# Editing a nanobody against a PaREP1 domain protein

The target is a PaREP1 domain containing protein from Thermoproteus.

Target sequence: MVCERWERLMQQAERQGNKGKALEFKEKLVECLVYQTRSLVAERRLDEAEALIKQGRDVAKKYGIEELSFHLDLAEREIKAIRERRAKATAQSS

Starting nanobody, numbered sequentially: QVQLVESGGGLVQAGASLRLSCAASGSTLRLLFGDMGWYRQAPGKQRELVAAISWDGGTTNYADSVKGRFTISRDRAKNMVYLQMNSLKPEDTAVYYCNFRAGWGSVSEDSWGQGTQVTVSS

A model of the two together, with the target as the first chain:
Amino acid sequence: MVCERWERLMQQAERQGNKGKALEFKEKLVECLVYQTRSLVAERRLDEAEALIKQGRDVAKKYGIEELSFHLDLAEREIKAIRERRAKATAQSS
Amino acid sequence: QVQLVESGGGLVQAGASLRLSCAASGSTLRLLFGDMGWYRQAPGKQRELVAAISWDGGTTNYADSVKGRFTISRDRAKNMVYLQMNSLKPEDTAVYYCNFRAGWGSVSEDSWGQGTQVTVSS
């Protein structure tokens, strides 16, 4: 699972009562998920990007991270826009 | 929510320098991956890009009219962006706006500052 190391470290810090480290690892988890999603969309690997968005939404729900949902919503809107442009280009060329 | 506060504007003579600063504030997670930049708008003209800097500081972009004279930089730890404006000309007179852009490609959510006036007299 993408970025799972940061999730495991966050959970471990929470179990140990280390709130500072738990917050740090939560921020790294979000950064990793958003960065990887952005990279996949930039490379036009859209099906992989959508799969990662689904994982990210599960993470956001599990830990109550609204800011992660915000970033994933923007990524999903961009994927939709890319696919619409591709569909129009293909229809005009065929 | 991302909030932006500009400073450093003023009235100067042609050939002088000014340094604009912009402080971005908001949750740490909302500030991730935000590109920042400066736009300007002179009376009767449309707002135009002056300079932009990527979220990681690795890419900068300048309007042709300011290349070689203006430099954008950022301090990611402080969530600050700066515009060093050298060799100012009367045509640089405008309200300068700080921009924070969450997102990328054709989709973004933009935040704007209130603007700071720069006036360059001959």

None of these binders has been made or tested; all structures and binding effects are predictions.

## Step 1: G103E

The binder's G103, in CDR3, hydrogen-bonds through its backbone to target R38. In the presence of G103E, predicted binding appears diminished. That bond survives, but binder W104 leaves target V41 and binder V107 loses its backbone bond to target E78. A side chain here probably disturbs the loop, and glycine stays.

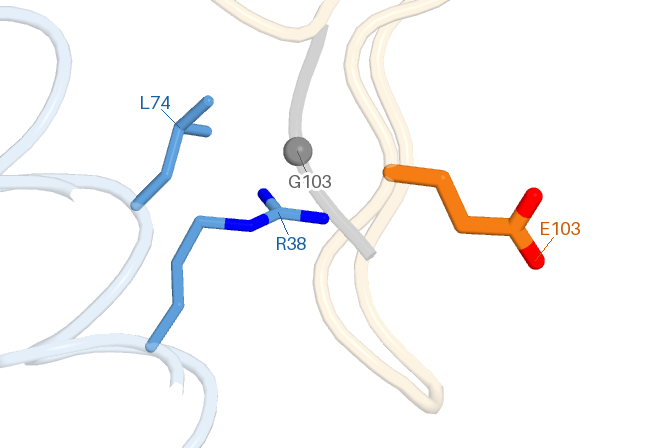
G103E beside target R38 and L74, with the old side chain gray, the new one orange and target residues blue. Throughout, dashed lines are the polar contacts of just the one model drawn; a bond that most other predictions lack is treated as absent in the text.

## Step 2: G34S

The binder's G34, in CDR1, has no steady target contact. Once G34S is introduced, the predicted interaction strengthens, and the edit is kept. Serine makes no steady contact either, but binder S27 and R30 gain hydrogen bonds to target E67 and H71, respectively. It may act indirectly, by shaping CDR1.

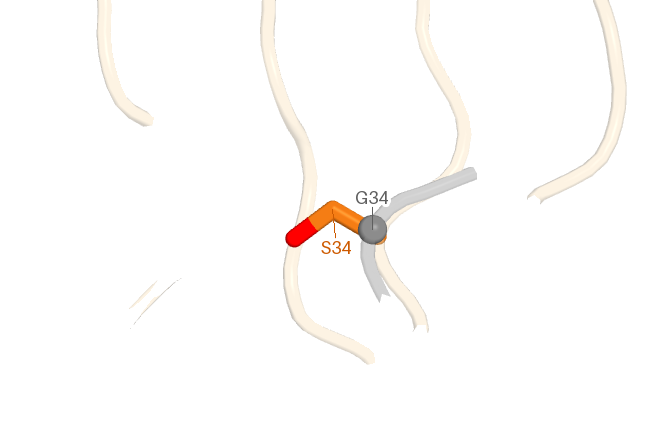
G34S, with no target residue close enough to show.

## Step 3: L29R and F33Y

In CDR1, L29 rests against target E27 and E67 and bonds through its backbone to H71; the binder's F33 lies across target E31, V34, Y35 and R38. Predicted binding after L29R and F33Y deteriorates sharply, and both are dropped. The binder has no reliable placement. Both edits add polarity to hydrophobic side chains, but their effects cannot be separated.

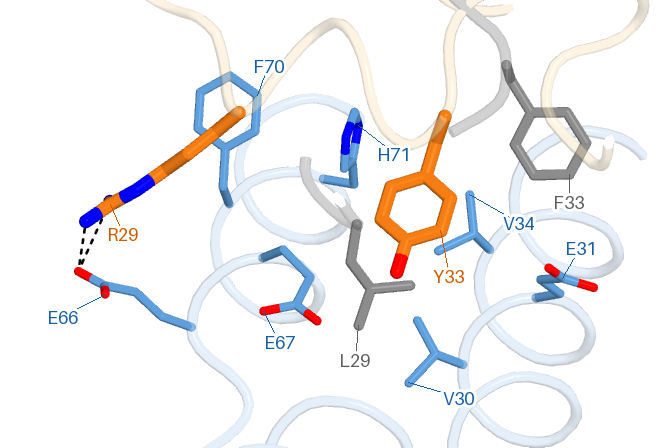
L29R and F33Y near target V30, E31, V34, E67 and H71.

## Step 4: G103S

This edit adds a small side chain to the CDR3 glycine whose backbone bonds to target R38. Variant G103S is predicted to lower affinity and is set aside. As with glutamate, the bond persists while binder W104 loses target V41. The loop may need glycine's conformational freedom.

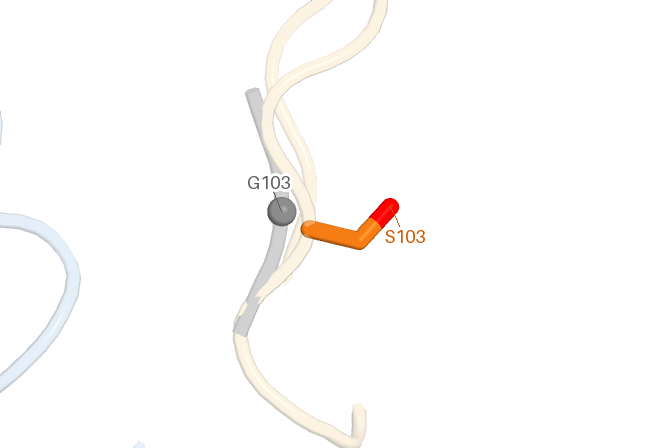
G103S, with no target residue close enough to show.

## Step 5: L32Y

The binder's L32, in CDR1, sits against target V30 and E31. L32Y modifies this contact, and predicted affinity falls steeply. No dependable bound arrangement emerges. The ring may fit poorly against the helix, so leucine stays.

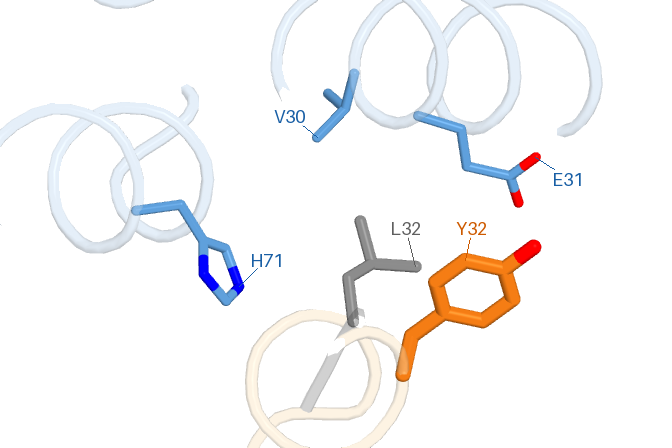
L32Y near target V30, E31 and H71.

## Step 6: F33N

The binder's F33 covers target E31, V34, Y35 and R38. With F33N in place, predicted binding is far weaker than for the best design so far. The complex becomes uncertain, plausibly because a small amide cannot replace a broad hydrophobic ring. Phenylalanine remains.

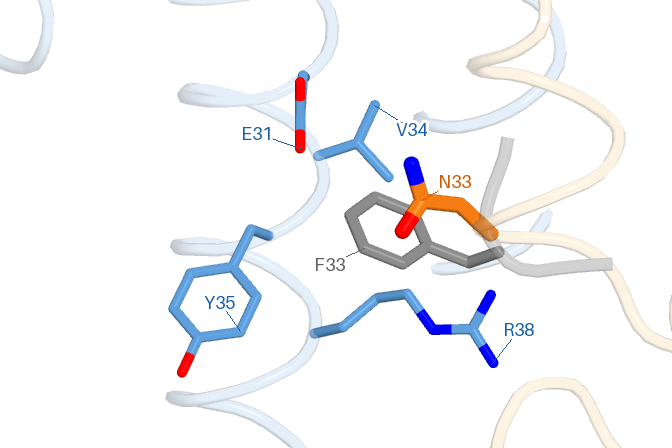
F33N near target E31, V34, Y35 and R38.

## Step 7: L32F

The binder's L32, against target V30 and E31, now becomes a ring without a hydroxyl. In the presence of L32F, predicted binding appears greatly diminished, and the edit is discarded. Again no placement is reliable, suggesting that ring shape or bulk troubles both aromatics.

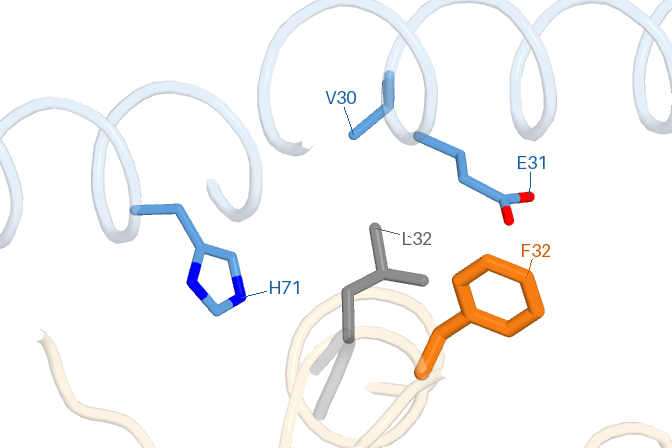
L32F near target V30, E31 and H71.

## Step 8: L29D

The binder's L29 touches target E27 and E67, with its backbone bonded to H71. Once L29D is introduced, the predicted interaction weakens drastically. The binding mode is unresolved. Aspartate removes hydrophobic surface and brings negative charge near glutamates, both likely costs, so leucine is retained.

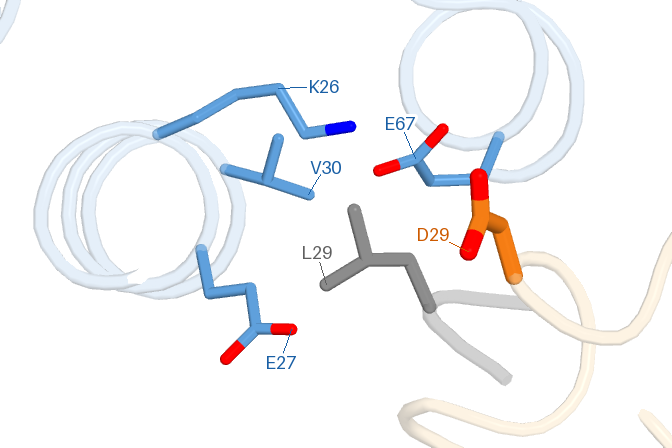
L29D near target K26, E27, V30 and E67.

## Step 9: L32Y and F33L

Together, the binder's L32 and F33 span the target helix from V30 to R38. Predicted binding after L32Y and F33L deteriorates severely, leaving no trustworthy complex, and neither is kept. L32Y did this alone, so the pair says little about F33L.

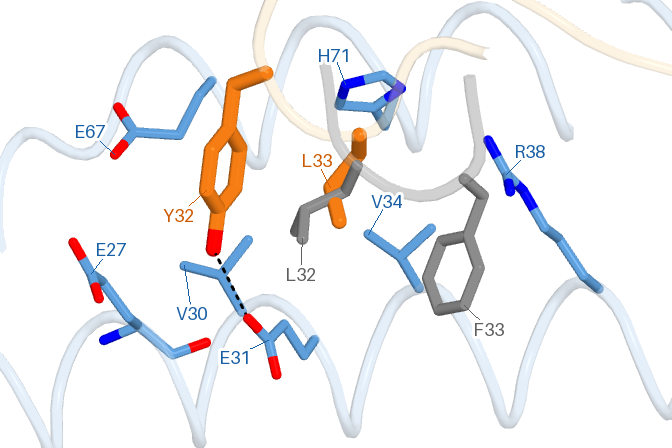
L32Y and F33L near target V30, E31, V34 and R38.

## Step 10: S27V and G105Y

S27 in CDR1 hydrogen-bonds to target E67, while G105 in CDR3 only grazes target E78. The variant with S27V and G105Y is predicted to lower affinity greatly and is dropped. Its position on the target is uncertain. Either the lost hydroxyl or the added bulk could be responsible.

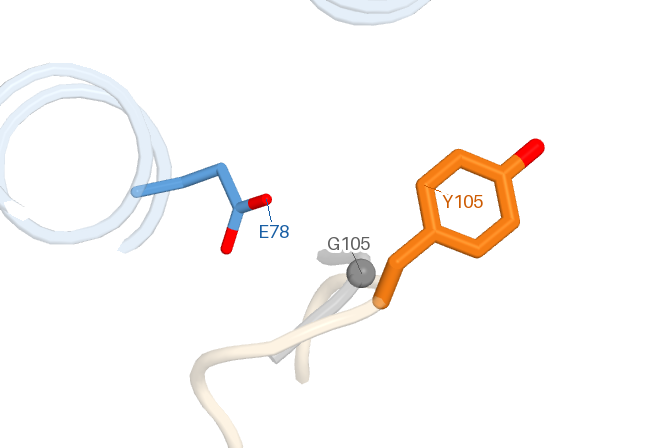
G105Y near target E78.

## Step 11: A102V

The binder's A102, in CDR3, touches target F70. A102V enlarges it, and predicted affinity rises, making this the best design so far. Valine meets target H71 and L74, although binder S27 loses its bond to target E67. The short branched side chain probably fills this largely hydrophobic patch more fully.

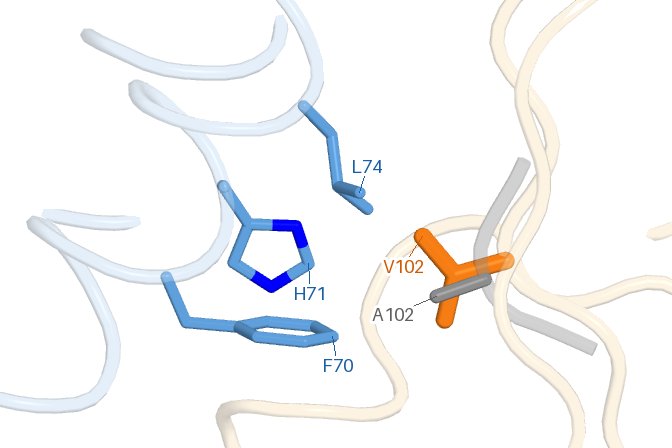
A102V near target F70, H71 and L74.

## Step 12: F33L

The binder's F33, lying over target E31, V34, Y35 and R38, now changes alone. With F33L in place, predicted binding is much weaker than for the best design so far. Leucine reaches target Y35 and R38 but loses E31 and V34. Hydrophobicity without the ring's breadth seems insufficient, and F33 stays.

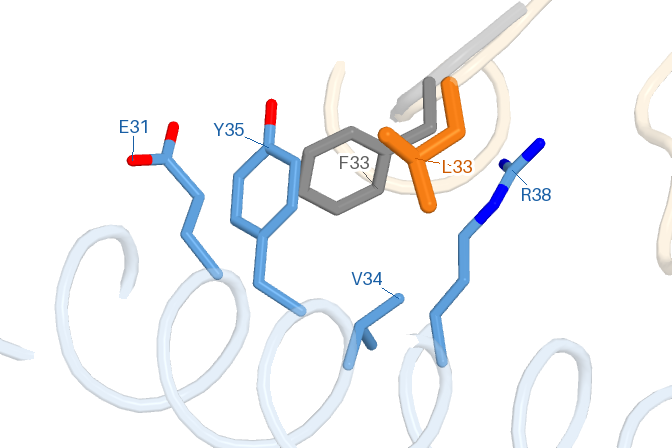
F33L near target E31, V34, Y35 and R38.

## Step 13: G58S

The binder's G58, in CDR2, makes no lasting target contact. In the presence of G58S, predicted binding appears essentially unaffected. Serine also stays off the interface, and binder F33 loses target E31 without evident cost. The edit is not carried forward.

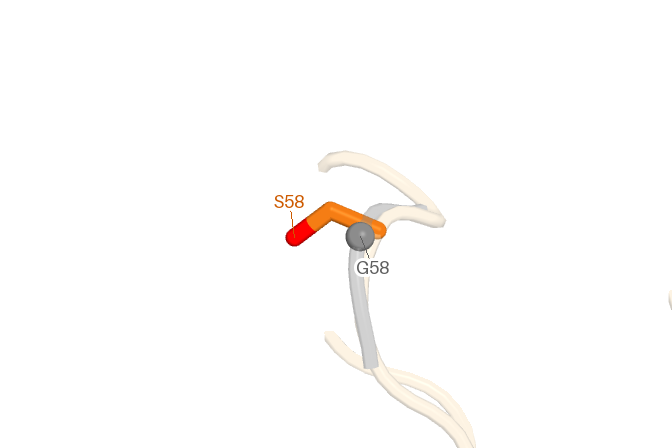
G58S, with no target residue close enough to show.

## Step 14: W104Q and V107G

In CDR3, W104 contacts target T37, R38, V41, L74, A75 and E78, while the binder's V107 leans on target L74, R77 and E78. Once W104Q and V107G are introduced, the predicted interaction strengthens, and both are kept. Glutamine retains target R38 and V41 and hydrogen-bonds to the R38 backbone; glycine only brushes valine's former partners. Binder G103 and S106 lose bonds to target R38 and E78, respectively. The new bond may outweigh these losses, but this step cannot apportion credit.

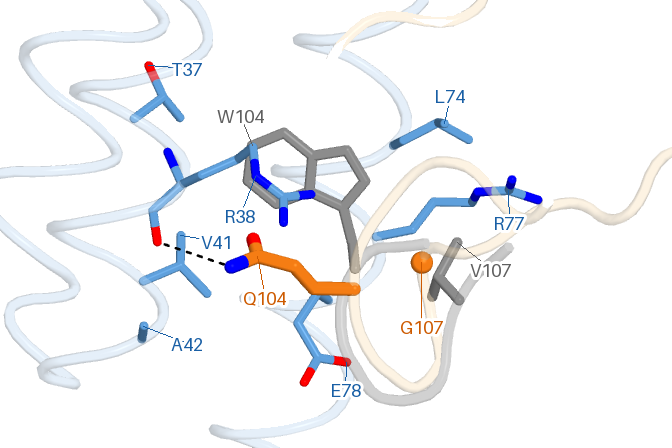
W104Q and V107G near target R38, V41, L74, R77 and E78.

## Step 15: Q104W

The binder's Q104 touches target R38 and V41 and bonds to the R38 backbone; this edit restores tryptophan while leaving G107. Predicted binding after Q104W deteriorates. The ring contacts target R38, V41 and E78 but lacks the backbone bond. Glutamine therefore helps in this background, plausibly through its amide, and stays.

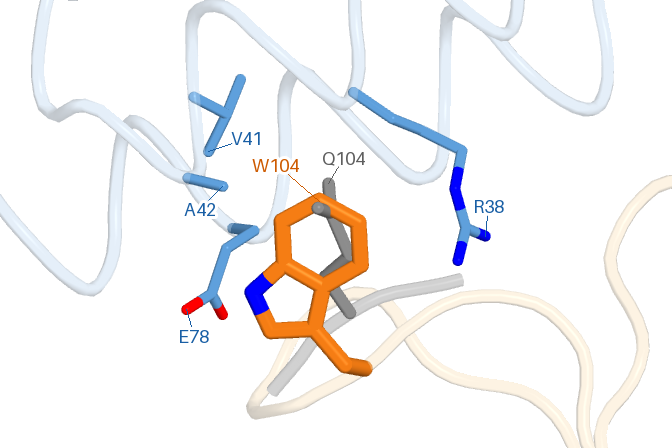
Q104W near target R38, V41, A42 and E78.

## Step 16: Q104Y

A ring bearing a hydroxyl now replaces the binder's Q104 against target R38 and V41. Variant Q104Y is predicted to lower affinity and is not adopted. Tyrosine makes the same contacts as tryptophan and likewise misses the backbone bond. A well-placed polar group seems more valuable here than aromatic surface.

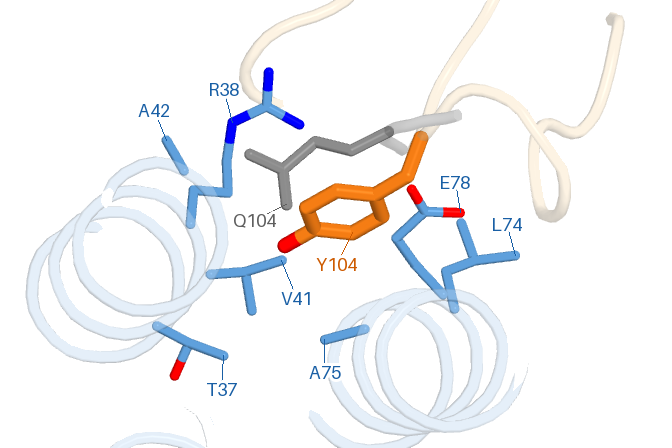
Q104Y near target R38, V41, L74 and E78.

## Step 17: V102L

In the best design so far, V102 nestles against target F70 and L74. V102L lengthens it, and predicted affinity falls sharply. The binder cannot be placed reliably. The space may accept alanine and suit valine yet be too tight for leucine, so valine remains.

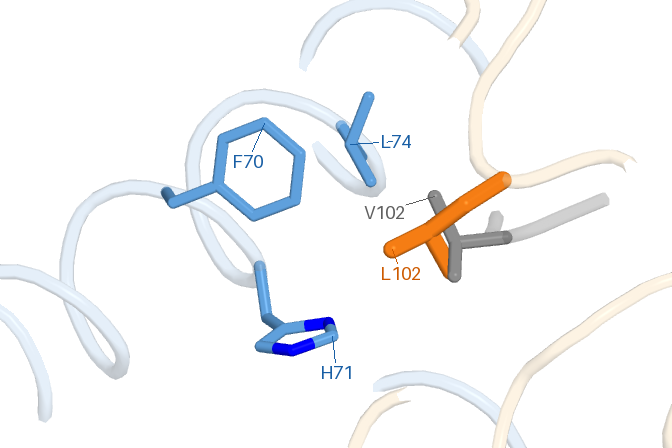
V102L near target F70, H71 and L74.

## Step 18: G103P

The binder's G103 now only skims target R38 and L74. With G103P in place, predicted binding is far weaker than for the best design so far, and glycine stays. No credible complex results. Proline restricts the backbone, which fits the inference that this position needs glycine's freedom.

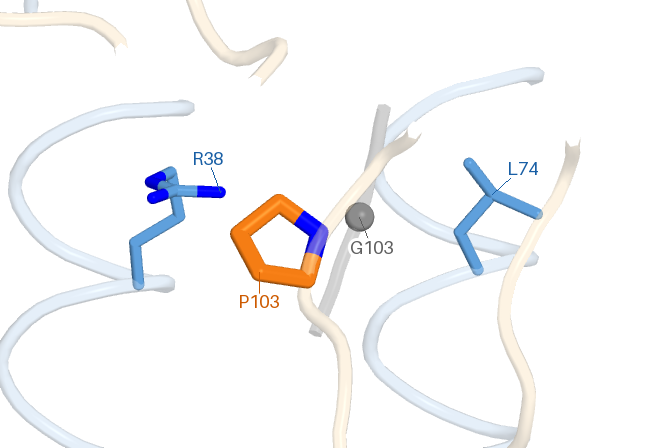
G103P laid onto the earlier design's pose, near target R38 and L74.

## Step 19: L32K

The binder's L32 still rests on target V30 and E31. In the presence of L32K, predicted binding appears greatly diminished, and the edit is dropped. Lysine forms a salt bridge with target E31 but loses V30, while binder L29 and R30 lose their backbone bonds to target H71. The charge pair apparently cannot compensate for unseating CDR1.

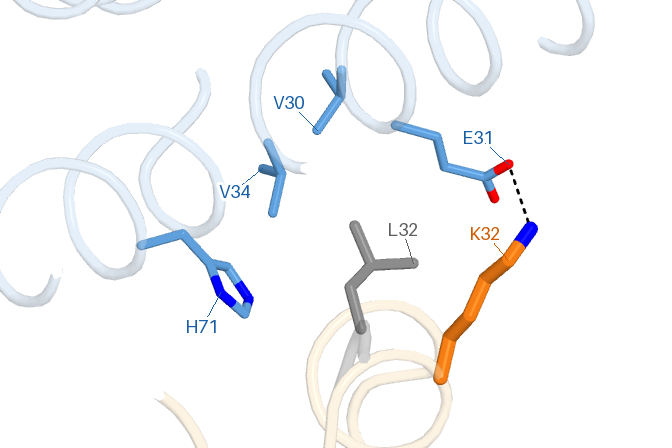
L32K near target V30, E31, V34 and H71.

## The final design

The best design overall carries G34S, A102V, W104Q and V107G. It is predicted to bind far better than the starting nanobody, with a confidently modelled interface.

Final sequence: QVQLVESGGGLVQAGASLRLSCAASGSTLRLLFSDMGWYRQAPGKQRELVAAISWDGGTTNYADSVKGRFTISRDRAKNMVYLQMNSLKPEDTAVYYCNFRVGQGSGSEDSWGQGTQVTVSS

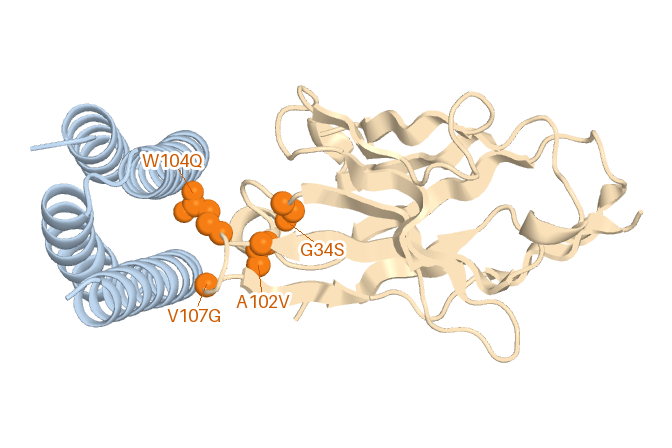
The final complex, with the target pale blue, the binder pale orange and changed side chains as orange spheres.

## What this target wants from a binder

Against this helical surface, the predictions favor closely fitted hydrophobic side chains in CDR1: L29 against target E27, V30 and E67, L32 against target V30 and E31, and the F33 ring across target V34, Y35 and R38. Binder L29 and R30 anchor their backbones to target H71, binder S27 bonds to target E67, and serine at binder position 34 seems to help indirectly. W55 in CDR2 adds contact with target Y35.

In CDR3, they favor valine at 102 against target F70 and L74, glycine at 103, and glutamine at 104 reaching the target's R38 backbone. Binder S106 bonds through its backbone to target E78, and binder E109 forms a salt bridge with target R77. Glycine at binder position 107 accompanies the predicted gain, but its own contribution is unknown.

On the binder, the predictions disfavor aspartate at 29, aromatics or lysine at 32, smaller side chains at 33, leucine at 102, replacing G103, and aromatics in place of Q104.